# A nanobody against the Acidobacteriota ATP synthase epsilon chain

Target, the ATP synthase epsilon chain of an Acidobacteriota bacterium: MSTTTLHLEVITPQRTVLSAQVSDLQFPSLTKGYYGILPTHTPLMTPLNDGIIFFSIGNQKKMVTVFGGFAEVGPERVTILAQESETQEQIDFNAAELEYEQALKLLKDSPNEDSVRTAQTLLDRARIRMECSGRTHSR

Starting nanobody, numbered sequentially along the chain: EVQLVESGGGLVQAGGSLRLFCAASGFTVRDAAIAWLRQAPGKRREWVALINSYGNTGYADSVKDRFTISRDNAKNTVSLQMNSLKPEDTAIYFCARLSDSGLDLWGQGTQVTVSS

Computed backbone of the complex, before any changes:
């Protein structure tokens, strides 16, 4: 039995975004792979930073975004529950680029810390979507 | 035969509390992962909280430290204690079962309205 693959499932409130046997799984702000065997063998539930999940299906490298999510991590299965998630193929680059430009303007014009924090989140998410799309941002 | 039914919704003043209940029929909540989700008018549905079959819990950032999900195996229910409620918590709240193929069973929803 191969110990280098696991079942990855990514779910939003609207749909199942991805369900596949994967390898080389890398989470936002986590080390490559998955948590090893837990002391209790109980699945670990952990919040995720907004970012890109990198994984492989066979020899093909793949990416999916995760925003507002957390993971249930087990030895053979990882389930991601995210508020928003898009595969590389699902991303609307032009919309993400517009969101990026709008967030920069909001950040520049922000009057207080709460507005700055909101603008920074929007900016980060737009940047992540553009990166995941594989296209180059012109600004 | 297999169903989830929400209850406990209503009108509450900002800063107040409510407890929602999700009753399961046709399966036992002990062996299931159950989520609470919500949908505000004109907004997309968002997930709120999850309790898995091992009793581990997860929360959306917007409700963390204010909401608590718990399971009562004797009553075959999952509940959501909602404290320090804000007007932006106004929504229809649903419970749903999380299976290997996603959210495969939904309740009808219960309305929560938080007045300012």
């Amino acid at each position: 039995m191969s110990t280098t693959t696991l079942h990855l499932e990514v779910i939003t409130p609207q749909r199942t975004v991805l369900s596949a046997q994967v390898s080389d799984l890398q989470f936002p702000s986590l080390t490559k792979g998955y948590y090893g065997i837990l002391p209790t063998h109980t699945p670990l539930m952990t919040p995720l930073n907004d970012g890109i999940i990198f994984f492989s299906i066979g020899n093909q490298k793949k990416m999916v975004t995760v925003f507002g999510g957390f993971a249930e991590v087990g030895p053979e299965r990882v389930t991601i529950l995210a508020q928003e998630s898009e595969t590389q193929e699902q991303i609307d680059f032009n919309a993400a680029e517009l969101e990026y430009e709008q967030a920069l303007k909001l950040l520049k014009d922000s009057p207080n810390e709460d507005s700055v924090r909101t603008a920074q989140t929007l900016l980060d998410r737009a940047r992540i979507r553009m990166e995941c799309s594989g296209r180059t941002h012109s600004r | 035969e297999v169903q989830l039914v929400e209850s406990g919704g209503g009108l509450v003043q900002a800063g107040g509390s409510l407890r929602l209940f999700c009753a399961a029929s046709g399966f036992t909540v002990r062996d299931a992962a159950i989520a609470w989700l919500r949908q505000a008018p004109g907004k997309r549905r968002e997930w709120v909280a999850l309790i898995n079959s091992y009793g581990n819990t997860g929360y959306a950032d917007s409700v963390k430290d204010r909401f608590t999900i718990s399971r009562d195996n004797a009553k075959n229910t999952v509940s959501l204690q909602m404290n320090s409620l804000k007007p932006e918590d106004t929504a229809i709240y649903f419970c749903a079962r999380l299976s290997d193929s996603g959210l495969d069973l939904w309740g009808q929803g219960t309305q929560v309205t938080v007045s300012s």

Every structure and binding effect described here was predicted by computation, not measured.

## CDR2 and the strands around target E72

Applied to the starting nanobody, N52→R/L103→I was predicted to be very detrimental to binding. In CDR2, N52 had packed against target M45 and hydrogen-bonded to target E72. Arginine formed a salt bridge with E72 but left the methionine. In CDR3, L103 had grazed target T12 and P13, whereas isoleucine made no lasting contact. Either mutation could have caused the drop, and the starting design remained the baseline.

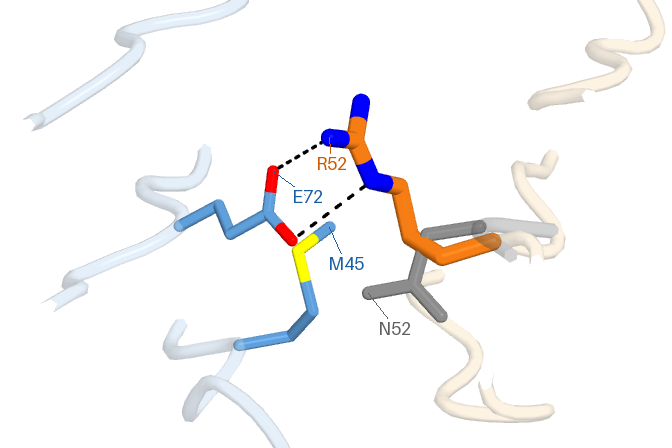
Binder N52→R beside target M45 and E72, with the old side chain gray, the new one orange and target residues blue. The close-ups each come from a single predicted structure, whose polar contacts are dashed; the discussion ignores those that don't recur across predictions.

The L50→Y/D100→Q candidate performed better than the baseline in the predictions. In CDR2, tyrosine kept the leucine's packing against target M45, F70 and L81 and added a hydrogen bond to target E72. A ring with a polar tip plausibly suited this hydrophobic patch with its acidic edge. In CDR3, Q100 rested on target R77 as the aspartate had. Both mutations entered the baseline.

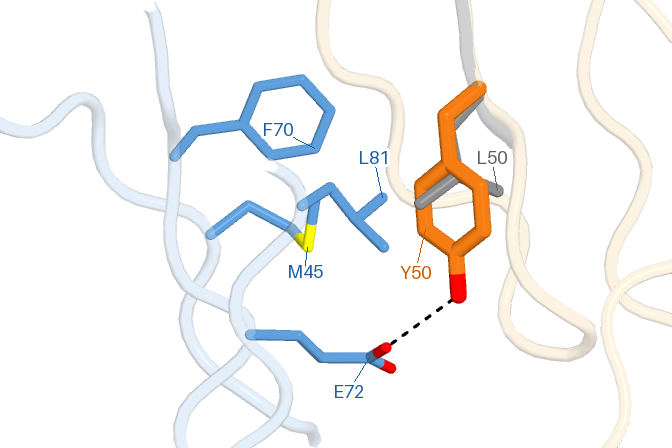
Binder L50→Y with target M45, F70, E72 and L81.

With Y50→R/Y59→D installed, the nanobody was expected to be a far inferior binder. The modelling could not place it reliably on the target, so no new contacts could be read. The mutations removed the well-packed Y50 and a second CDR2 tyrosine that only brushed target F70, putting charges in place of both.

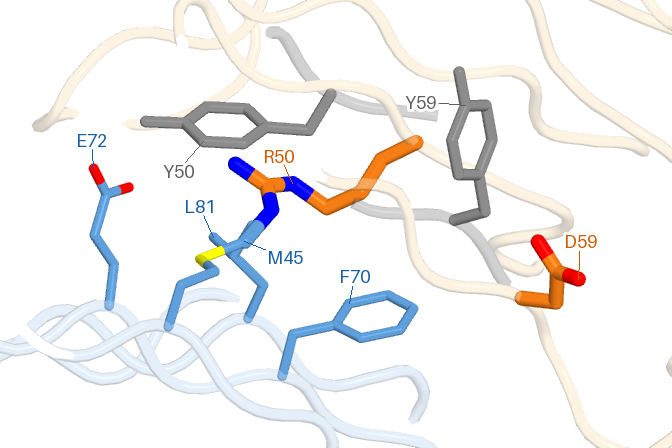
Binder Y50→R/Y59→D with target M45, F70, E72 and L81.

## The flanks of CDR2 and CDR3

G58→Y/G102→Y appeared to leave predicted affinity lower. In CDR2, G58 had hardly reached target M45 and F70, while tyrosine packed against target P47 and F70. In CDR3, Y102 stayed as marginal as the glycine, skimming target I11 and T16. The contacts did not explain the loss, though either glycine may have allowed a backbone shape that tyrosine disfavored.

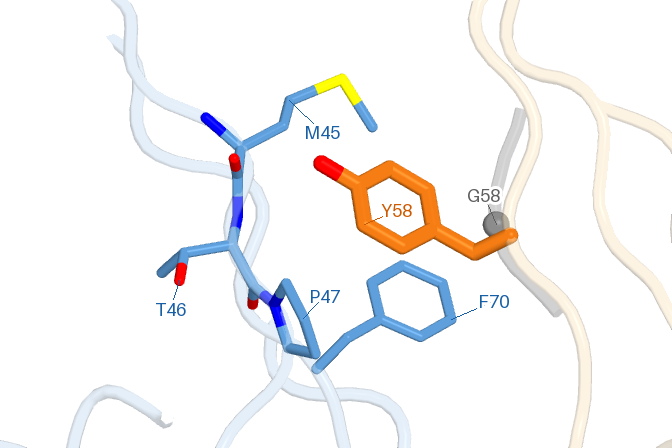
Binder G58→Y with target M45, T46, P47 and F70.

The computed affinity conferred by N56→L/Q100→S roughly equalled that of the baseline. In CDR2, leucine traded the asparagine's hydrogen bond to the backbone of target P43 for packing on that proline, and kept contact with target M45. The shorter S100 only grazed target R77 and E9. Small gains and losses may have cancelled, and neither mutation was kept.

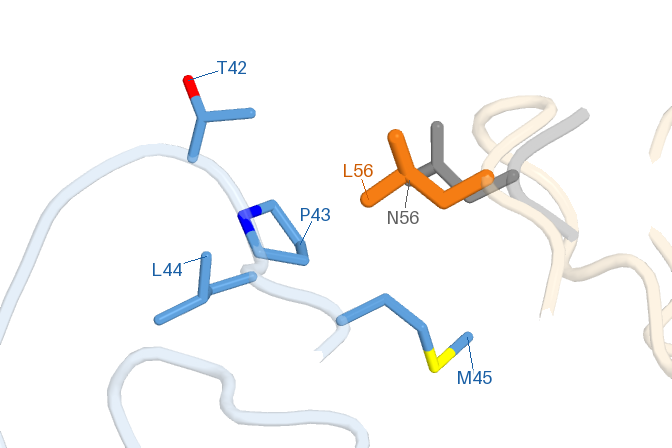
Binder N56→L with target T42, P43, L44 and M45.

If tested, S101→Q/L103→E was expected to come out far behind the baseline. Q101 stayed as loosely associated with target E9 and T16 as the serine had been. E103 brushed target I11, T12 and P13, where leucine had brushed only the proline. A carboxylate beside this largely nonpolar stretch, with no charged partner, was a plausible cost, although the pair of mutations was not separated.

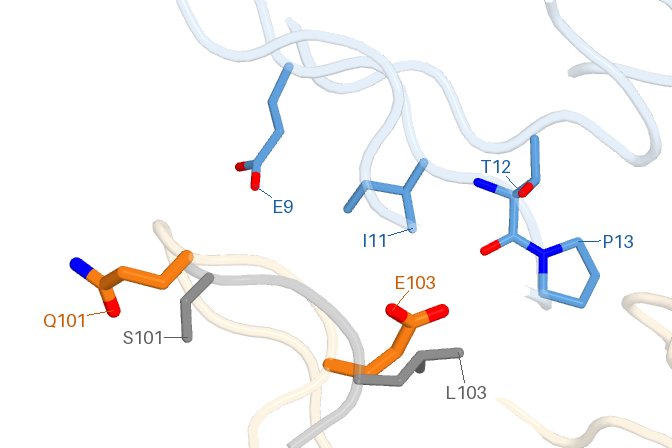
Binder S101→Q/L103→E with target E9, I11, T12 and P13.

## Binder position 50 and its surroundings

Y50→R/T57→S was predicted to be strongly detrimental to binding. Arginine made a salt bridge with target E72 and still touched target L81, but gave up the tyrosine's packing on target M45 and F70. Position 57 in CDR2 barely reached M45 with either side chain. The likeliest reading was that an ion pair could not replace the lost hydrophobic cover.

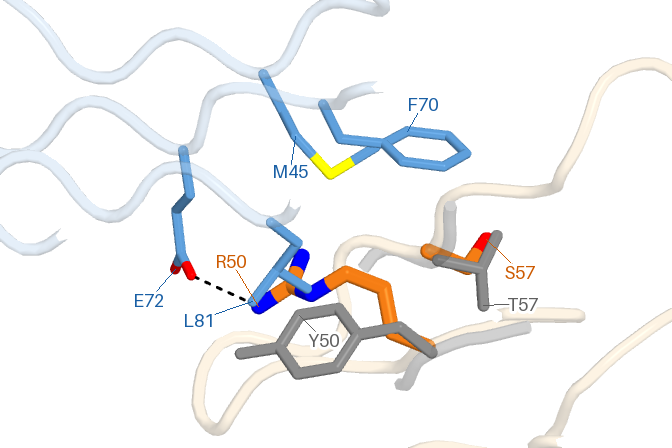
Binder Y50→R/T57→S with target M45, F70, E72 and L81.

The Y50→L/S101→K candidate performed worse than the baseline in the modelling. The restored leucine covered target M45, F70 and L81 but could not hydrogen-bond to target E72. K101 remained peripheral and formed no salt bridge with nearby target E9. Since Q100 was still present, this pointed to tyrosine as a source of the earlier gain, though the lysine may also have carried a cost.

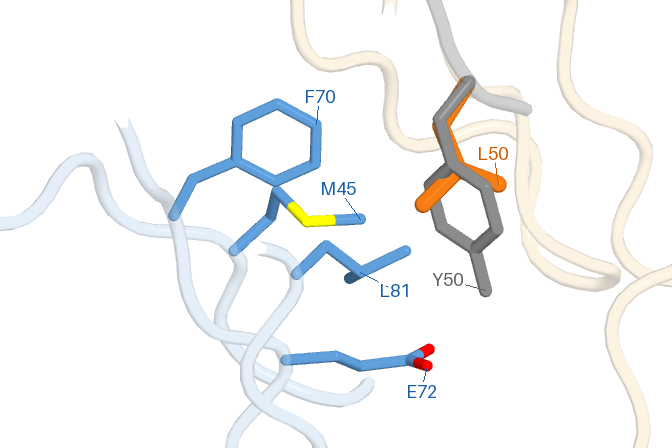
Binder Y50→L with target M45, F70, E72 and L81.

With Y50→N/S101→D installed, the nanobody was predicted to be a much poorer binder. No trustworthy bound arrangement emerged, so any explanation was tentative. Asparagine was probably too small and polar to cover the patch that tyrosine had occupied, and D101 put a negative charge at a position that had lain near target E9.

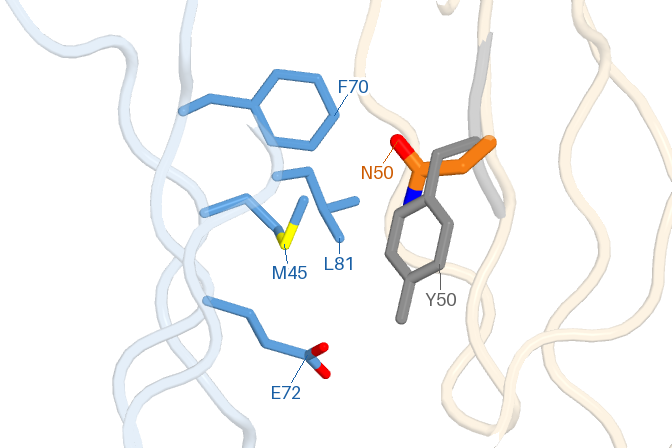
Binder Y50→N, laid onto the earlier design's pose, with target M45, F70, E72 and L81.

Y59→R seemed to leave predicted affinity about where it was, and was not adopted. The tyrosine had only skimmed target F70, and arginine made no persistent contact. Elsewhere, binder Y50 lost its packing on F70, while framework R45 gained a hydrogen bond to the backbone of target P13. Position 59 appeared to contribute little directly.

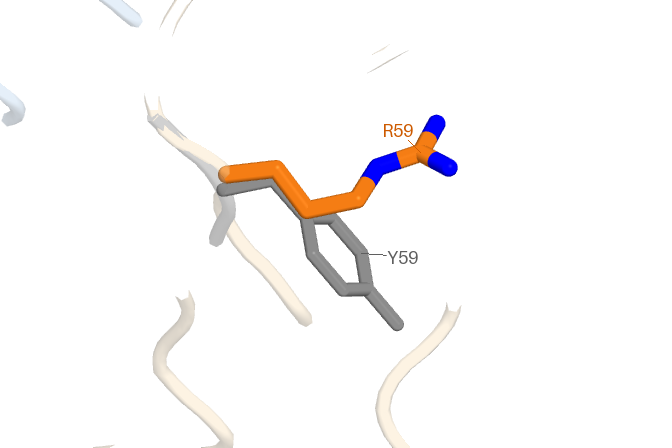
Binder Y59→R, with no target residue close enough to be drawn.

## CDR3 and target E9 to T16

The predicted affinity conferred by L103→W exceeded that of the baseline. Leucine had barely met target P13, but tryptophan packed against target I11, P13 and L81 and hydrogen-bonded to the backbone of target T12. Framework W47 exchanged contacts with target I11, T12 and A82 for packing on target F70. The indole apparently supplied both the reach and the hydrogen-bond donor that leucine and isoleucine lacked, without glutamate's charge. W103 joined the baseline.

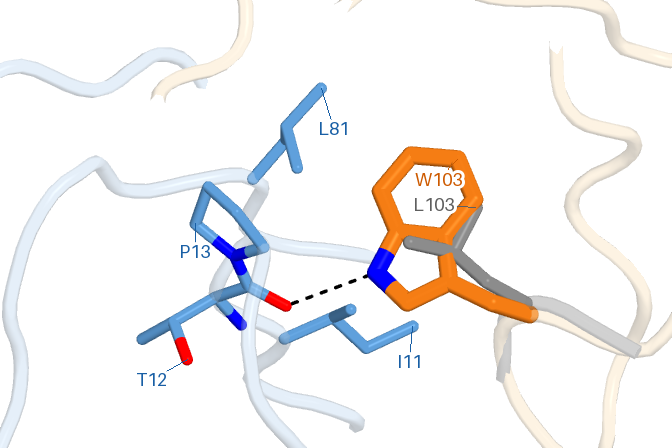
Binder L103→W with target I11, T12, P13 and L81.

In a test, T57→S/S101→T was expected to finish level with the baseline. These conservative mutations left both positions on the fringe, with S57 grazing target M45 and F70, and T101 grazing target E9 and T16. Neither was kept. The apparent tolerance of S57 supported blaming arginine for the earlier Y50→R/T57→S result.

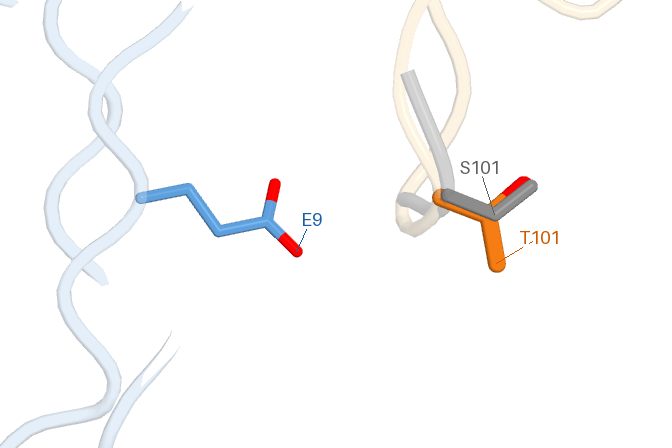
Binder S101→T beside target E9.

## CDR2 across target P43 to P47, F70 and E72

Applied alone, Y50→H was predicted to be detrimental to binding. Histidine kept the packing on target L81 but lost target M45, F70 and the hydrogen bond to target E72. This isolated the value of Y50: a smaller, more polar ring apparently could not span the patch and reach its acidic edge.

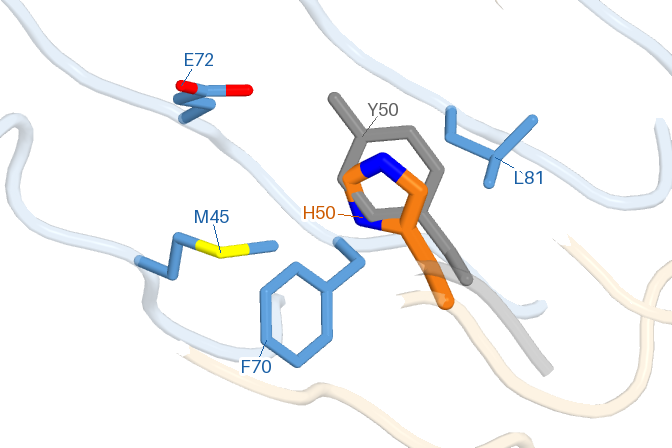
Binder Y50→H with target M45, F70, E72 and L81.

The Y50→F/G102→P candidate fared worse than the baseline in the predictions. Phenylalanine packed on target M45 and L81 but lost target F70 and, having no hydroxyl, the bond to target E72. Proline packed on target I11, which glycine had only brushed, yet binder Q100 lost target R77 and framework L37 lost target P13. The missing hydroxyl, a stiffer CDR3 or both could have been responsible.

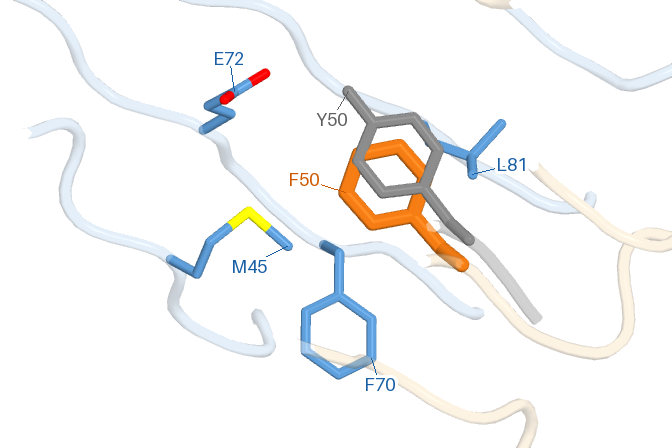
Binder Y50→F with target M45, F70, E72 and L81.

With N56→W/G58→M installed, the nanobody was predicted to be a superior binder. N56 had packed only on target M45, whereas tryptophan lay across target P43, L44 and M45. Methionine extended from a position that had scarcely touched target F70 to pack on target M45, T46, P47 and F70. Binder Y50 gained packing on target E72 and released target L81. Broader hydrophobic cover probably explained the gain, though it could not be assigned to either mutation alone. Both were carried forward.

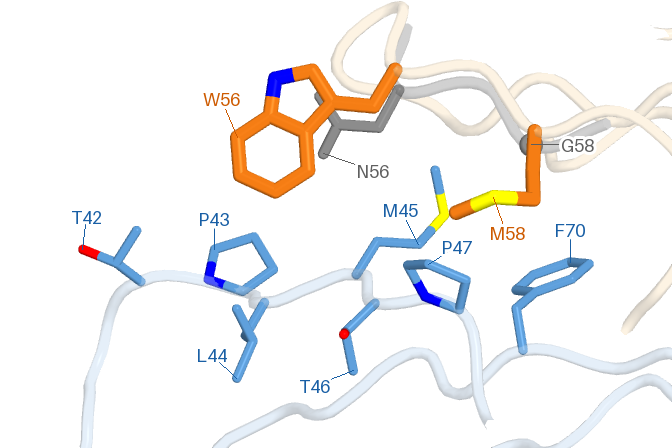
Binder N56→W/G58→M with target T42, P43, L44, M45, T46, P47 and F70.

## The assembled interface

The best design carried L50→Y/N56→W/G58→M/D100→Q/L103→W. It was predicted to bind far better than the starting nanobody, and its interface was modelled with confidence.

Final sequence: EVQLVESGGGLVQAGGSLRLFCAASGFTVRDAAIAWLRQAPGKRREWVAYINSYGWTMYADSVKDRFTISRDNAKNTVSLQMNSLKPEDTAIYFCARLSQSGWDLWGQGTQVTVSS

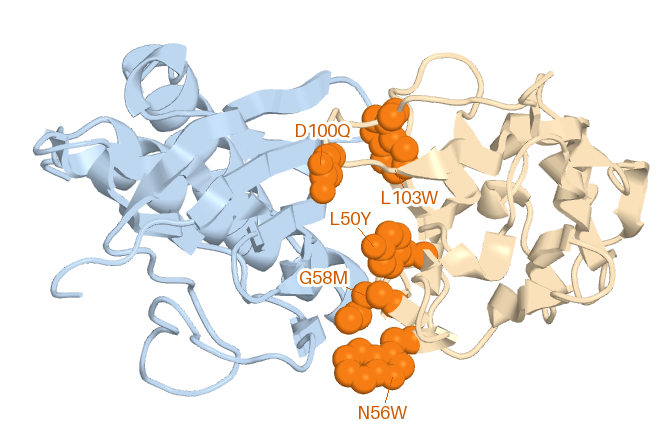
The final complex, with the target pale blue, the binder pale orange and the side chains that differ from the start as orange spheres.

## What the target wants

The predictions favored broad hydrophobic cover of the target's strands, anchored by hydrogen bonds. At binder position 50, tyrosine did best, lying on target M45 and F70 while bonding to target E72, which binder N52 also engaged. At 103, tryptophan covered target I11, P13 and L81 and bonded to the T12 backbone. W56 and M58 were favored as a pair over target P43 to P47.

The unmutated framework carried the rest of the main interface. Binder L37, R44 and R45 met the target's P13–Q14 loop, and binder W47 packed on target P13, F70, L81 and Q83. Binder positions 57, 59 and 101 were peripheral, and no specific need for glutamine at 100 was established.

The predictions argued against replacing Y50, and against trading packing on target M45 for a salt bridge to target E72, since candidates with arginine at binder 50 or 52 all fell far behind. They also disfavored candidates with glutamate or isoleucine at 103, or with tyrosine or proline in place of G102, although each of these mutations was seen only alongside another.